User: What surface does this antibody Fv cover on its target, a bacterial plasmid stabilization protein?

Target: MTVQFHPDAELEFKKAIEYYEQQERGLGIKFSGEVKRVLERIRINPTAWTSISKNLRRSLTNRFPYGILYHYSEANNIIYVVAVMHLHKEPKYWRDRME

Starting design: VH: EVQLVQSGAEVKKPGESLKISCKGSGYTSTSYRISWVRQMPGKGLEWMGFIYPYYSYTNYAPSFQGQVTISADKSISTAYLQWSSLKASDTAMYYCARARWKYFSDFFDSWGQGTLVTVSS VL: DIQMTQSPSSLSASVGDRVTITCRASQSIGINLAWYQQKPGKAPKLLIYAASTLQSGVPSRFSGSGSGTDFTLTISSLQPEDFATYYCQQRNSMRYTFGQGTKVEIK

The predicted pose of the binder on its target:
Amino acid sequence: MTVQFHPDAELEFKKAIEYYEQQERGLGIKFSGEVKRVLERIRINPTAWTSISKNLRRSLTNRFPYGILYHYSEANNIIYVVAVMHLHKEPKYWRDRME
Amino acid sequence: EVQLVQSGAEVKKPGESLKISCKGSGYTSTSYRISWVRQMPGKGLEWMGFIYPYYSYTNYAPSFQGQVTISADKSISTAYLQWSSLKASDTAMYYCARARWKYFSDFFDSWGQGTLVTVSS
Amino acid sequence: DIQMTQSPSSLSASVGDRVTITCRASQSIGINLAWYQQKPGKAPKLLIYAASTLQSGVPSRFSGSGSGTDFTLTISSLQPEDFATYYCQQRNSMRYTFGQGTKVEIK
């Protein structure tokens, strides 16, 4: 099972890591670790989370205000990360990424 | 339609600085990533790095980090590749290319014509 | 970084031949693979993206297949204008890599 990021989602992830590291040394590493752990749970069972729309699902981090928005392609056995979204972001700001 | 037009060929000496350009037209230039690709004489394609102008974000291949600077001027839809001190080993063809995300793949759908840089004593 | 290995490095073929070029990724890249054609002195031209989707304006004799680590570009009946160098390309972790290229020469 392969995980691939939309380029904007990958940038969101990198920027969030940088933000948390600037707040406290080592906090960015903790954030990155939690996101990776969420992704591993998605890899194990990609349909475990409820769809928020057709072909789109969201899984939340535990200790950070972030959600992982993803699309599971069963045909290609791939998880596409559409957004690493801060939960206070405007809803559906990621919509252009689904093209 | 979509066009990437690069600056002309350059003949330089080792130690000189150089900045080459890639001007985009026919699309919303801030919304697309622009990559630079090196091709040494008789060799293959090497990705150097990209700029995402909307976010002012740059990323480099490890072998080019610290060796070149990639930048953009959003007001004129132009990306740049710059050396502070050229080496003879910088002699190559340099392409710019527009990256696109579609159908869960990331690819270069438009390329500039190339800029030949010759660095010799 | 993900390494892309093309086979063969070069080949000789005649007009009308079926030509097959392979590209292998060091890790699974799903379908995130593109193929380019480059003629001497010219910029590369996109042929195929998403492993198998033909770019607009590219002749139907070109086709791509594969997913994961093993990919194939096929030219069903080689034409005089197809003598060129072909490159595969992927992106992972905000970095792109090309295969080393496959030169297709006239026999």
């Amino acid at each position: 099972m392969t995980v691939q990021f939309h380029p904007d989602a990958e940038l969101e992830f990198k920027k969030a890591i940088e933000y948390y590291e600037q707040q406290e040394r080592g906090l960015g590493i903790k954030f990155s670790g939690e996101v990776k752990r969420v992704l591993e749970r998605i890899r194990i069972n990609p349909t475990a989370w409820t769809s928020i729309s057709k072909n789109l699902r969201r899984s939340l981090t535990n200790r950070f205000p972030y959600g992982i928005l993803y699309h599971y392609s069963e045909a290609n056995n791939i998880i596409y990360v559409v957004a690493v979204m801060h939960l206070h972001k405007e809803p559906k700001y990621w919509r252009d990424r689904m093209e | 339609e979509v066009q990437l037009v690069q600056s002309g060929a350059e003949v330089k000496k080792p130690g000189e600085s150089l900045k080459i350009s890639c001007k985009g037209s026919g699309y919303t230039s801030t919304s697309y990533r622009i990559s630079w690709v090196r091709q040494m004489p008789g060799k293959g394609l090497e990705w150097m790095g990209f700029i995402y102008p909307y976010y002012s974000y740059t990323n480099y291949a490890p072998s080019f980090q610290g060796q070149v600077t990639i930048s953009a001027d959003k007001s004129i839809s132009t990306a740049y590749l710059q050396w502070s001190s050229l080496k003879a080993s910088d002699t190559a063809m340099y392409y710019c290319a527009r990256a696109r995300w579609k159908y869960f793949s990331d690819f270069f759908d438009s390329w500039g014509q190339g800029t030949l840089v010759t660095v010799s004593s | 970084d993900i390494q892309m290995t093309q086979s063969p490095s070069s080949l000789s073929a005649s007009v009308g031949d079926r030509v097959t070029i392979t590209c292998r990724a060091s890790q699974s890249i799903g379908i995130n693979l593109a193929w380019y054609q480059q003629k001497p002195g010219k910029a590369p031209k996109l042929l195929i993206y998403a492993a198998s989707t033909l770019q607009s304006g590219v002749p139907s004799r070109f086709s791509g297949s594969g997913s994961g680590t093993d990919f194939t570009l096929t030219i069903s009946s080689l034409q005089p204008e197809d003598f060129a160098t072909y490159y595969c390309q992927q992106r992972n972790s905000m970095r792109y890599t090309f295969g080393q290229g496959t030169k297709v020469e006239i026999k």

Advisor: It covers a helix carrying P7, D8, E10, L11 and K14, and strands carrying T2, Q4, F5, H71 and Y80. Antibody residues are marked VH or VL, and the rest are the target's. Numbering runs sequentially along each chain. Every structure and outcome here is computed, and none rests on a binding measurement.

User: What happens with R to H at position 91 and M to I at position 94, in VL's CDR-L3?

Advisor: The mutant is far less likely to bind, by the model. Originally, VL R91 forms a salt bridge with E10, hydrogen-bonds to the F5 backbone and rests against P7, while VL M94 lies over E10, L11 and K14. The mutant has no reliable placement. Shorter, mostly neutral histidine probably cannot replace arginine, though neither mutation is isolated.

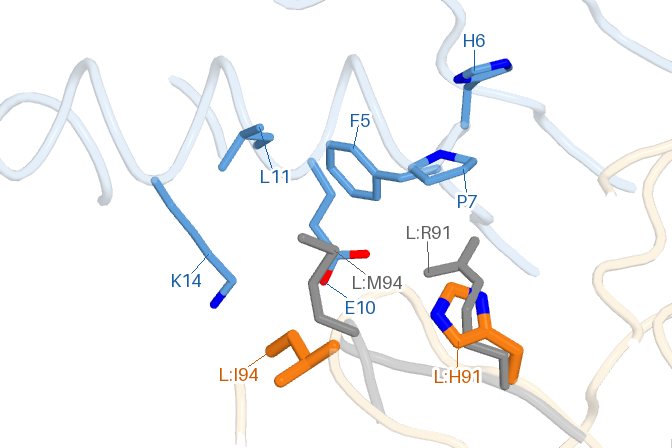
VL R to H at position 91 and M to I at position 94, overlaid on the earlier pose near F5, P7 and E10, with old side chains gray, new ones orange and target residues blue. Only one of the repeated predictions is pictured each time, with dashes for its possible hydrogen bonds; the text counts only contacts that most of the models share.

User: And in VH, Y to R at position 55, Y to K at position 57 and F to W at position 104?

Advisor: Together they are predicted to be strongly deleterious. In the starting design, both CDR-H2 tyrosines lean on L11, and VH F104 in CDR-H3 meets H71 and Y80. No dependable complex emerges to show which mutation is responsible.

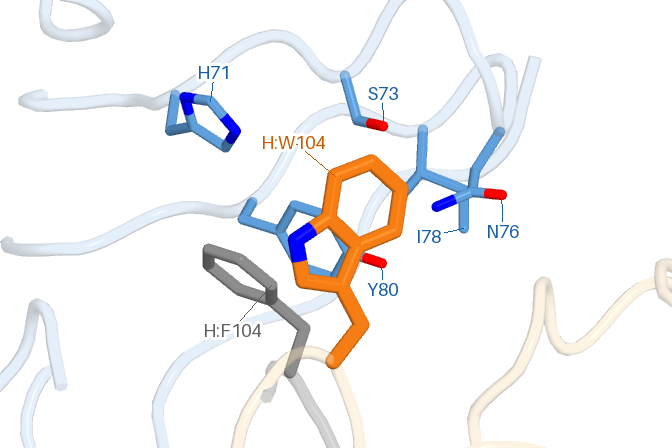
VH F to W at position 104, overlaid on the earlier pose beside H71 and Y80.

User: What about VH F to Y at position 104 alone?

Advisor: It is predicted to be neutral, so the starting design remains the running best. Tyrosine keeps the old contacts, hydrogen-bonds to H71 and reaches S73 and I78, while VH W101 gains a hydrogen bond to Y80. These additions leave the unchanged outcome unexplained.

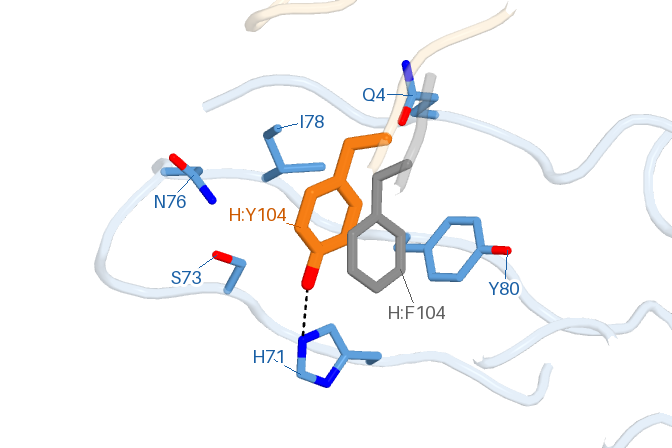
VH F to Y at position 104, with H71, S73, I78 and Y80.

User: How about VH K to H at position 102, F to V at position 104 and D to E at position 106?

Advisor: This mutant is predicted to bind far more weakly. VH K102 and VH D106 only graze E99 and P7 respectively, so losing the ring against H71 and Y80 is a plausible cause, but there is no trustworthy pose to check.

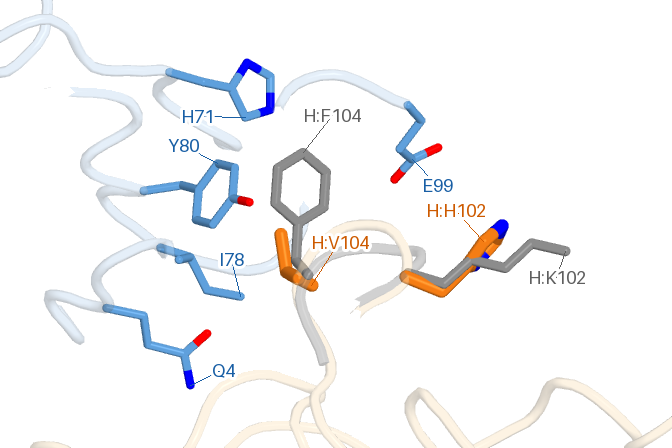
VH F to V at position 104 and K to H at position 102, with H71, Y80 and E99.

User: And VH F to W at position 104 alone?

Advisor: That is predicted to be beneficial, and the mutant becomes the running best. Tryptophan retains H71 and Y80 and extends to V82 and M98, while VH W101 gains a hydrogen bond to the R97 backbone. The larger ring seems to fill this largely hydrophobic patch better. The earlier triple mutant's loss therefore probably involves its CDR-H2 mutations.

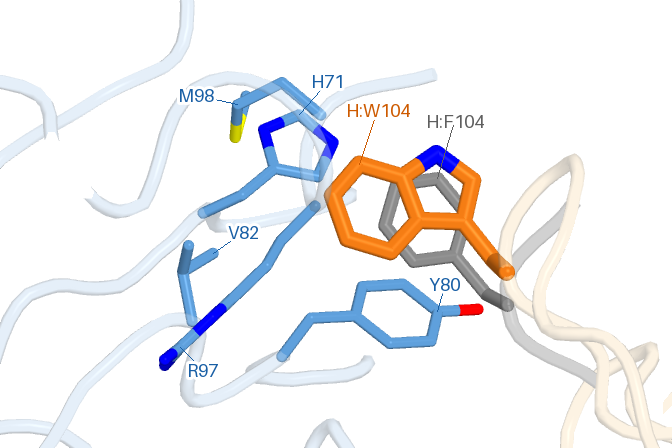
VH F to W at position 104, with H71, Y80, V82 and M98.

User: What does VH W to K at position 104 do?

Advisor: Binding becomes far less likely, by the model, with no settled pose. Lysine removes the broad ring and would bring a charge toward V82 and M98, which probably suits them poorly.

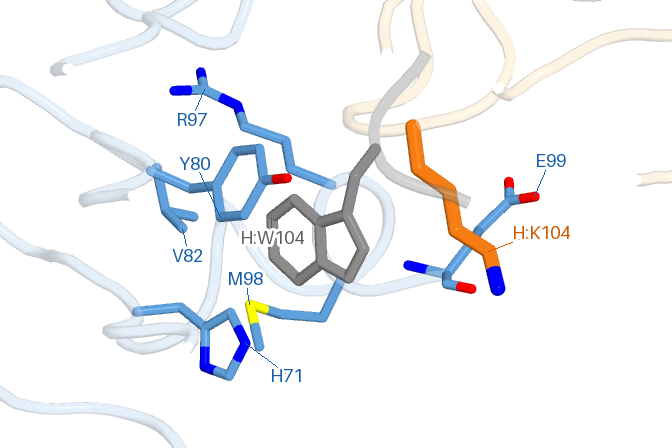
VH W to K at position 104, overlaid on the earlier pose near Y80, V82 and M98.

User: What about VH Y to F at position 52 with VL G to A at position 30?

Advisor: The pair is predicted to bind more weakly. VH Y52 hydrogen-bonds to D8 and touches L11, whereas phenylalanine meets P7 in a different pose. In CDR-L1, VL G30 brushes Q4 and I78, and alanine makes no lasting contact. The missing hydroxyl may matter, though alanine could contribute.

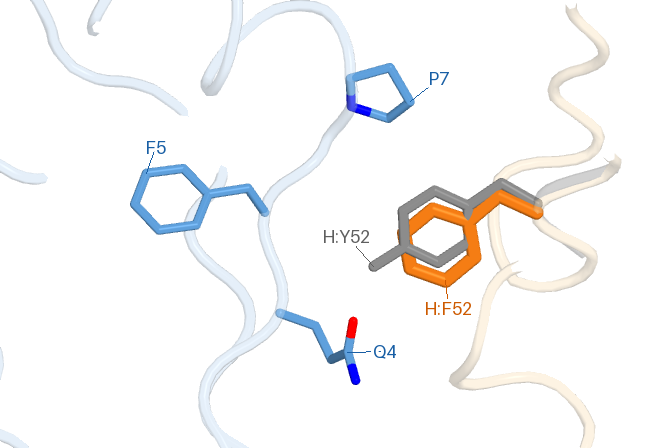
VH Y to F at position 52, with the old binder overlaid on the new pose near Q4, F5 and P7.

User: And VL G to A at position 30 with I to H at position 31?

Advisor: They are predicted to be deleterious. The original residues only skim the target, while VL A30 now sits against I78 and VL H31 against Y80. These closer contacts do not explain the loss.

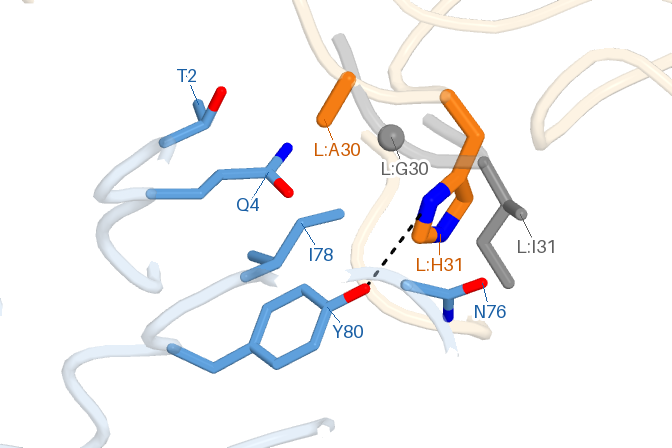
VL G to A at position 30 and I to H at position 31, with I78 and Y80.

User: How about VH Y to F at position 52 with Y to N at position 55?

Advisor: By the model, this mutant is much less likely to bind. Its placement is uncertain, but it lacks both the hydroxyl that bonds to D8 and the VH Y55 ring covering D8, L11 and K15. That may loosen CDR-H2's hold on the helix.

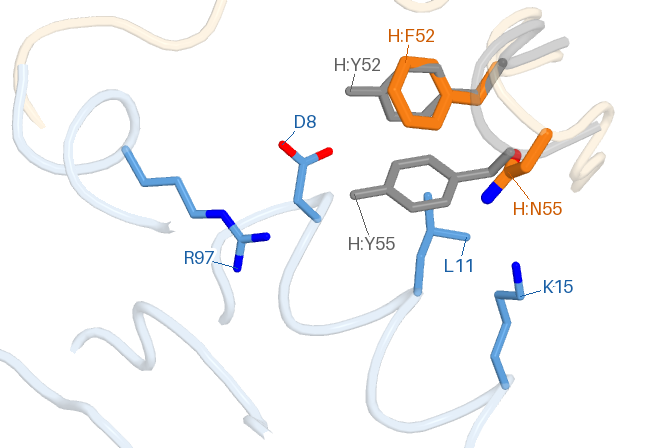
VH Y to F at position 52 and Y to N at position 55, with D8, L11 and K15.

User: And VH Y to L at position 55 alone?

Advisor: Predicted binding is about the same, so tyrosine stays. Leucine touches L11 and E12 in a shifted pose. The hydrogen bonds from VH Y52 to D8 and VH W101 to R97 disappear, but VH R33 in CDR-H1 gains a salt bridge with D8, perhaps compensating.

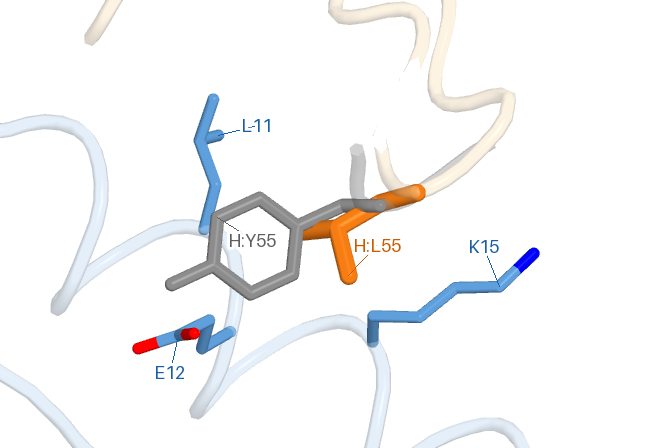
VH Y to L at position 55, with the old binder overlaid on the new pose near L11, E12 and K15.

User: What follows from VH R to Y at position 33 and VL G to D at position 30?

Advisor: Much weaker binding is predicted, and no clear complex forms. In the running best, VH R33 rests on P7 and VL G30 lies near I78. Removing a positive charge near the acidic helix, or adding a negative one beside isoleucine, could each be costly.

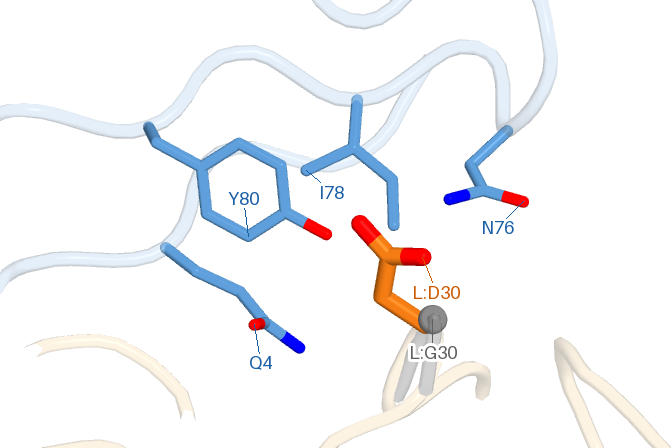
VL G to D at position 30, overlaid on the earlier pose near Q4 and I78.

User: What about VH Y to D at position 52, Y to H at position 57 and Y to S at position 103?

Advisor: The combination is predicted to be deleterious. Aspartate replaces the hydrogen bond to D8 with a nearby like charge. VH H57 keeps L11 and adds K14, and VH S103, like the tyrosine, just brushes E99. Repulsion may outweigh the gains, which include a salt bridge between VH R33 and D8.

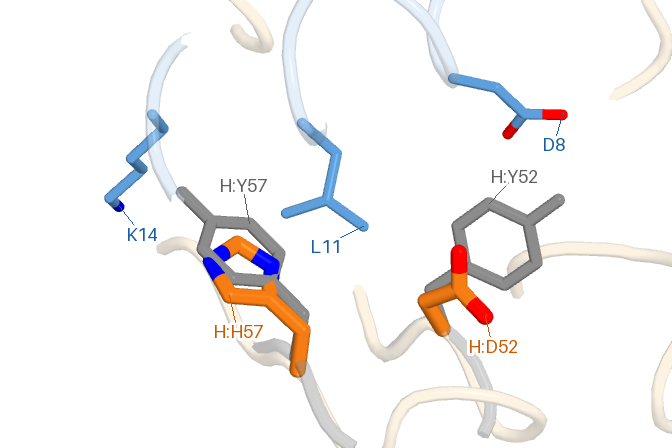
VH Y to D at position 52 and Y to H at position 57, with D8, L11 and K14.

User: And VH Y to N at position 55 and W to F at position 101, plus VL R to H at position 91?

Advisor: This mutant is less likely to bind, by the model. As the pose shifts, VH N55 retains only K15, and VH F101 keeps H6 and P7 but loses the bond to R97. VL H91 holds none of arginine's contacts, and VH Y52 loses its bond to D8. Any of these losses could contribute.

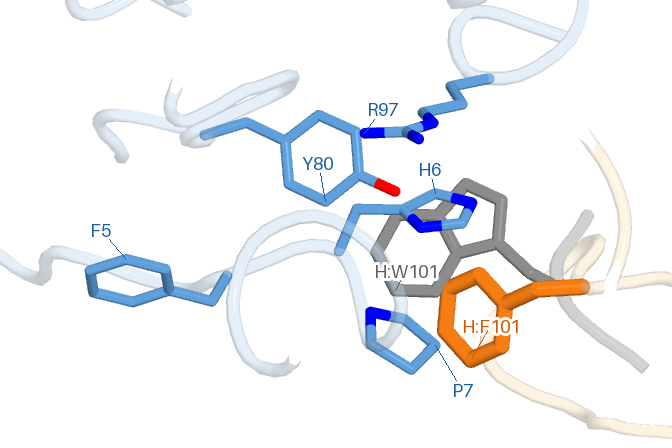
VH W to F at position 101, with H6, P7 and R97.

User: How about VH Y to K at position 55 with VL M to F at position 94?

Advisor: The pair is predicted to bind more tightly, and both mutations enter the running best. VL M94 touches only E10 by this stage, whereas phenylalanine spans P7, E10, L11 and K14. VH K55 keeps L11, and VL S93 gains a hydrogen bond to E10. Broader coverage of the helix may help, but neither mutation earns sole credit.

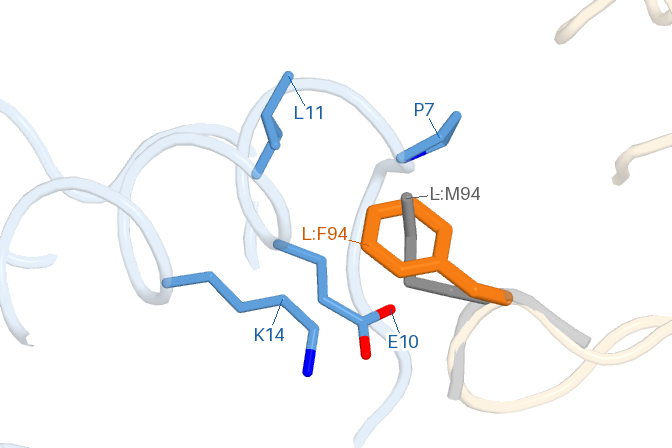
VL M to F at position 94, with P7, E10, L11 and K14.

User: What about VH R to D at position 100, with VL S to N at position 28 and I to L at position 31?

Advisor: They are predicted to be highly deleterious, leaving the pose unresolved. Beforehand, VL S28 hydrogen-bonds to T2, VL I31 skims N76 and Y80, and VH R100 has no persistent target contact. The charge reversal might disturb CDR-H3, but the contacts cannot settle the cause.

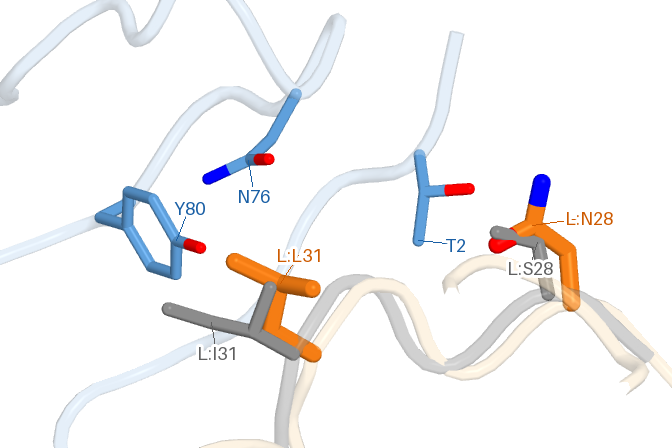
VL S to N at position 28 and I to L at position 31, overlaid on the earlier pose near T2, N76 and Y80.

User: And VH Y to K at position 103, with VL I to K at position 29 and F to M at position 94?

Advisor: This mutant is more likely to bind, by the model, and becomes the running best. VH K103 preserves a backbone-to-backbone hydrogen bond with E99, VL K29 loses the backbone bond to Q4, and VL M94 keeps only E10 and K14. Elsewhere, VH R33 gains a salt bridge with D8, VH W101 settles against R97 and VL R91 regains P7. The mutated residues' own contacts do not explain the gain, which may be indirect.

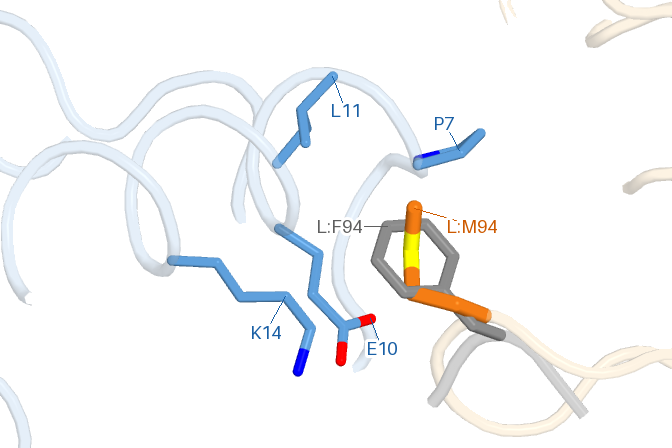
VL F to M at position 94, with P7, E10, L11 and K14.

User: Which design is best overall?

Advisor: That last mutant, which is predicted to bind far more tightly than the start, with moderate confidence in its interface. It carries VH K55, VH K103, VH W104 and VL K29.

Final design: VH: EVQLVQSGAEVKKPGESLKISCKGSGYTSTSYRISWVRQMPGKGLEWMGFIYPYKSYTNYAPSFQGQVTISADKSISTAYLQWSSLKASDTAMYYCARARWKKWSDFFDSWGQGTLVTVSS VL: DIQMTQSPSSLSASVGDRVTITCRASQSKGINLAWYQQKPGKAPKLLIYAASTLQSGVPSRFSGSGSGTDFTLTISSLQPEDFATYYCQQRNSMRYTFGQGTKVEIK

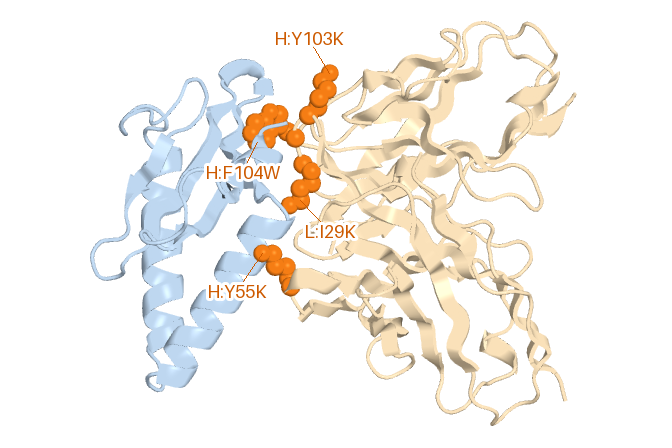
The whole final complex, with the target pale blue, the binder pale orange and side chains that differ from the start as orange spheres.

User: What does this target want from a binder?

Advisor: The predictions most clearly favor a large aromatic side chain at VH position 104, with tryptophan covering H71, Y80, V82 and M98. Other preferences rest mostly on contacts and combined mutations. Acidic D8 and E10 suit positive charges and hydrogen-bond donors, supplied by VH R33, VH Y52, VL R91 and VL S93. VH W101 provides a ring against H6 and P7 and a bond to the R97 backbone. Around L11 and K14, the favored designs offer nonpolar surface through VH Y57, tyrosine, leucine or lysine's long chain at VH position 55, and methionine or phenylalanine at VL position 94.

The predictions argue against lysine at VH position 104 and, less directly, against valine there, phenylalanine or aspartate at VH position 52, asparagine at VH position 55, histidine at VL position 91 and replacing VL G30.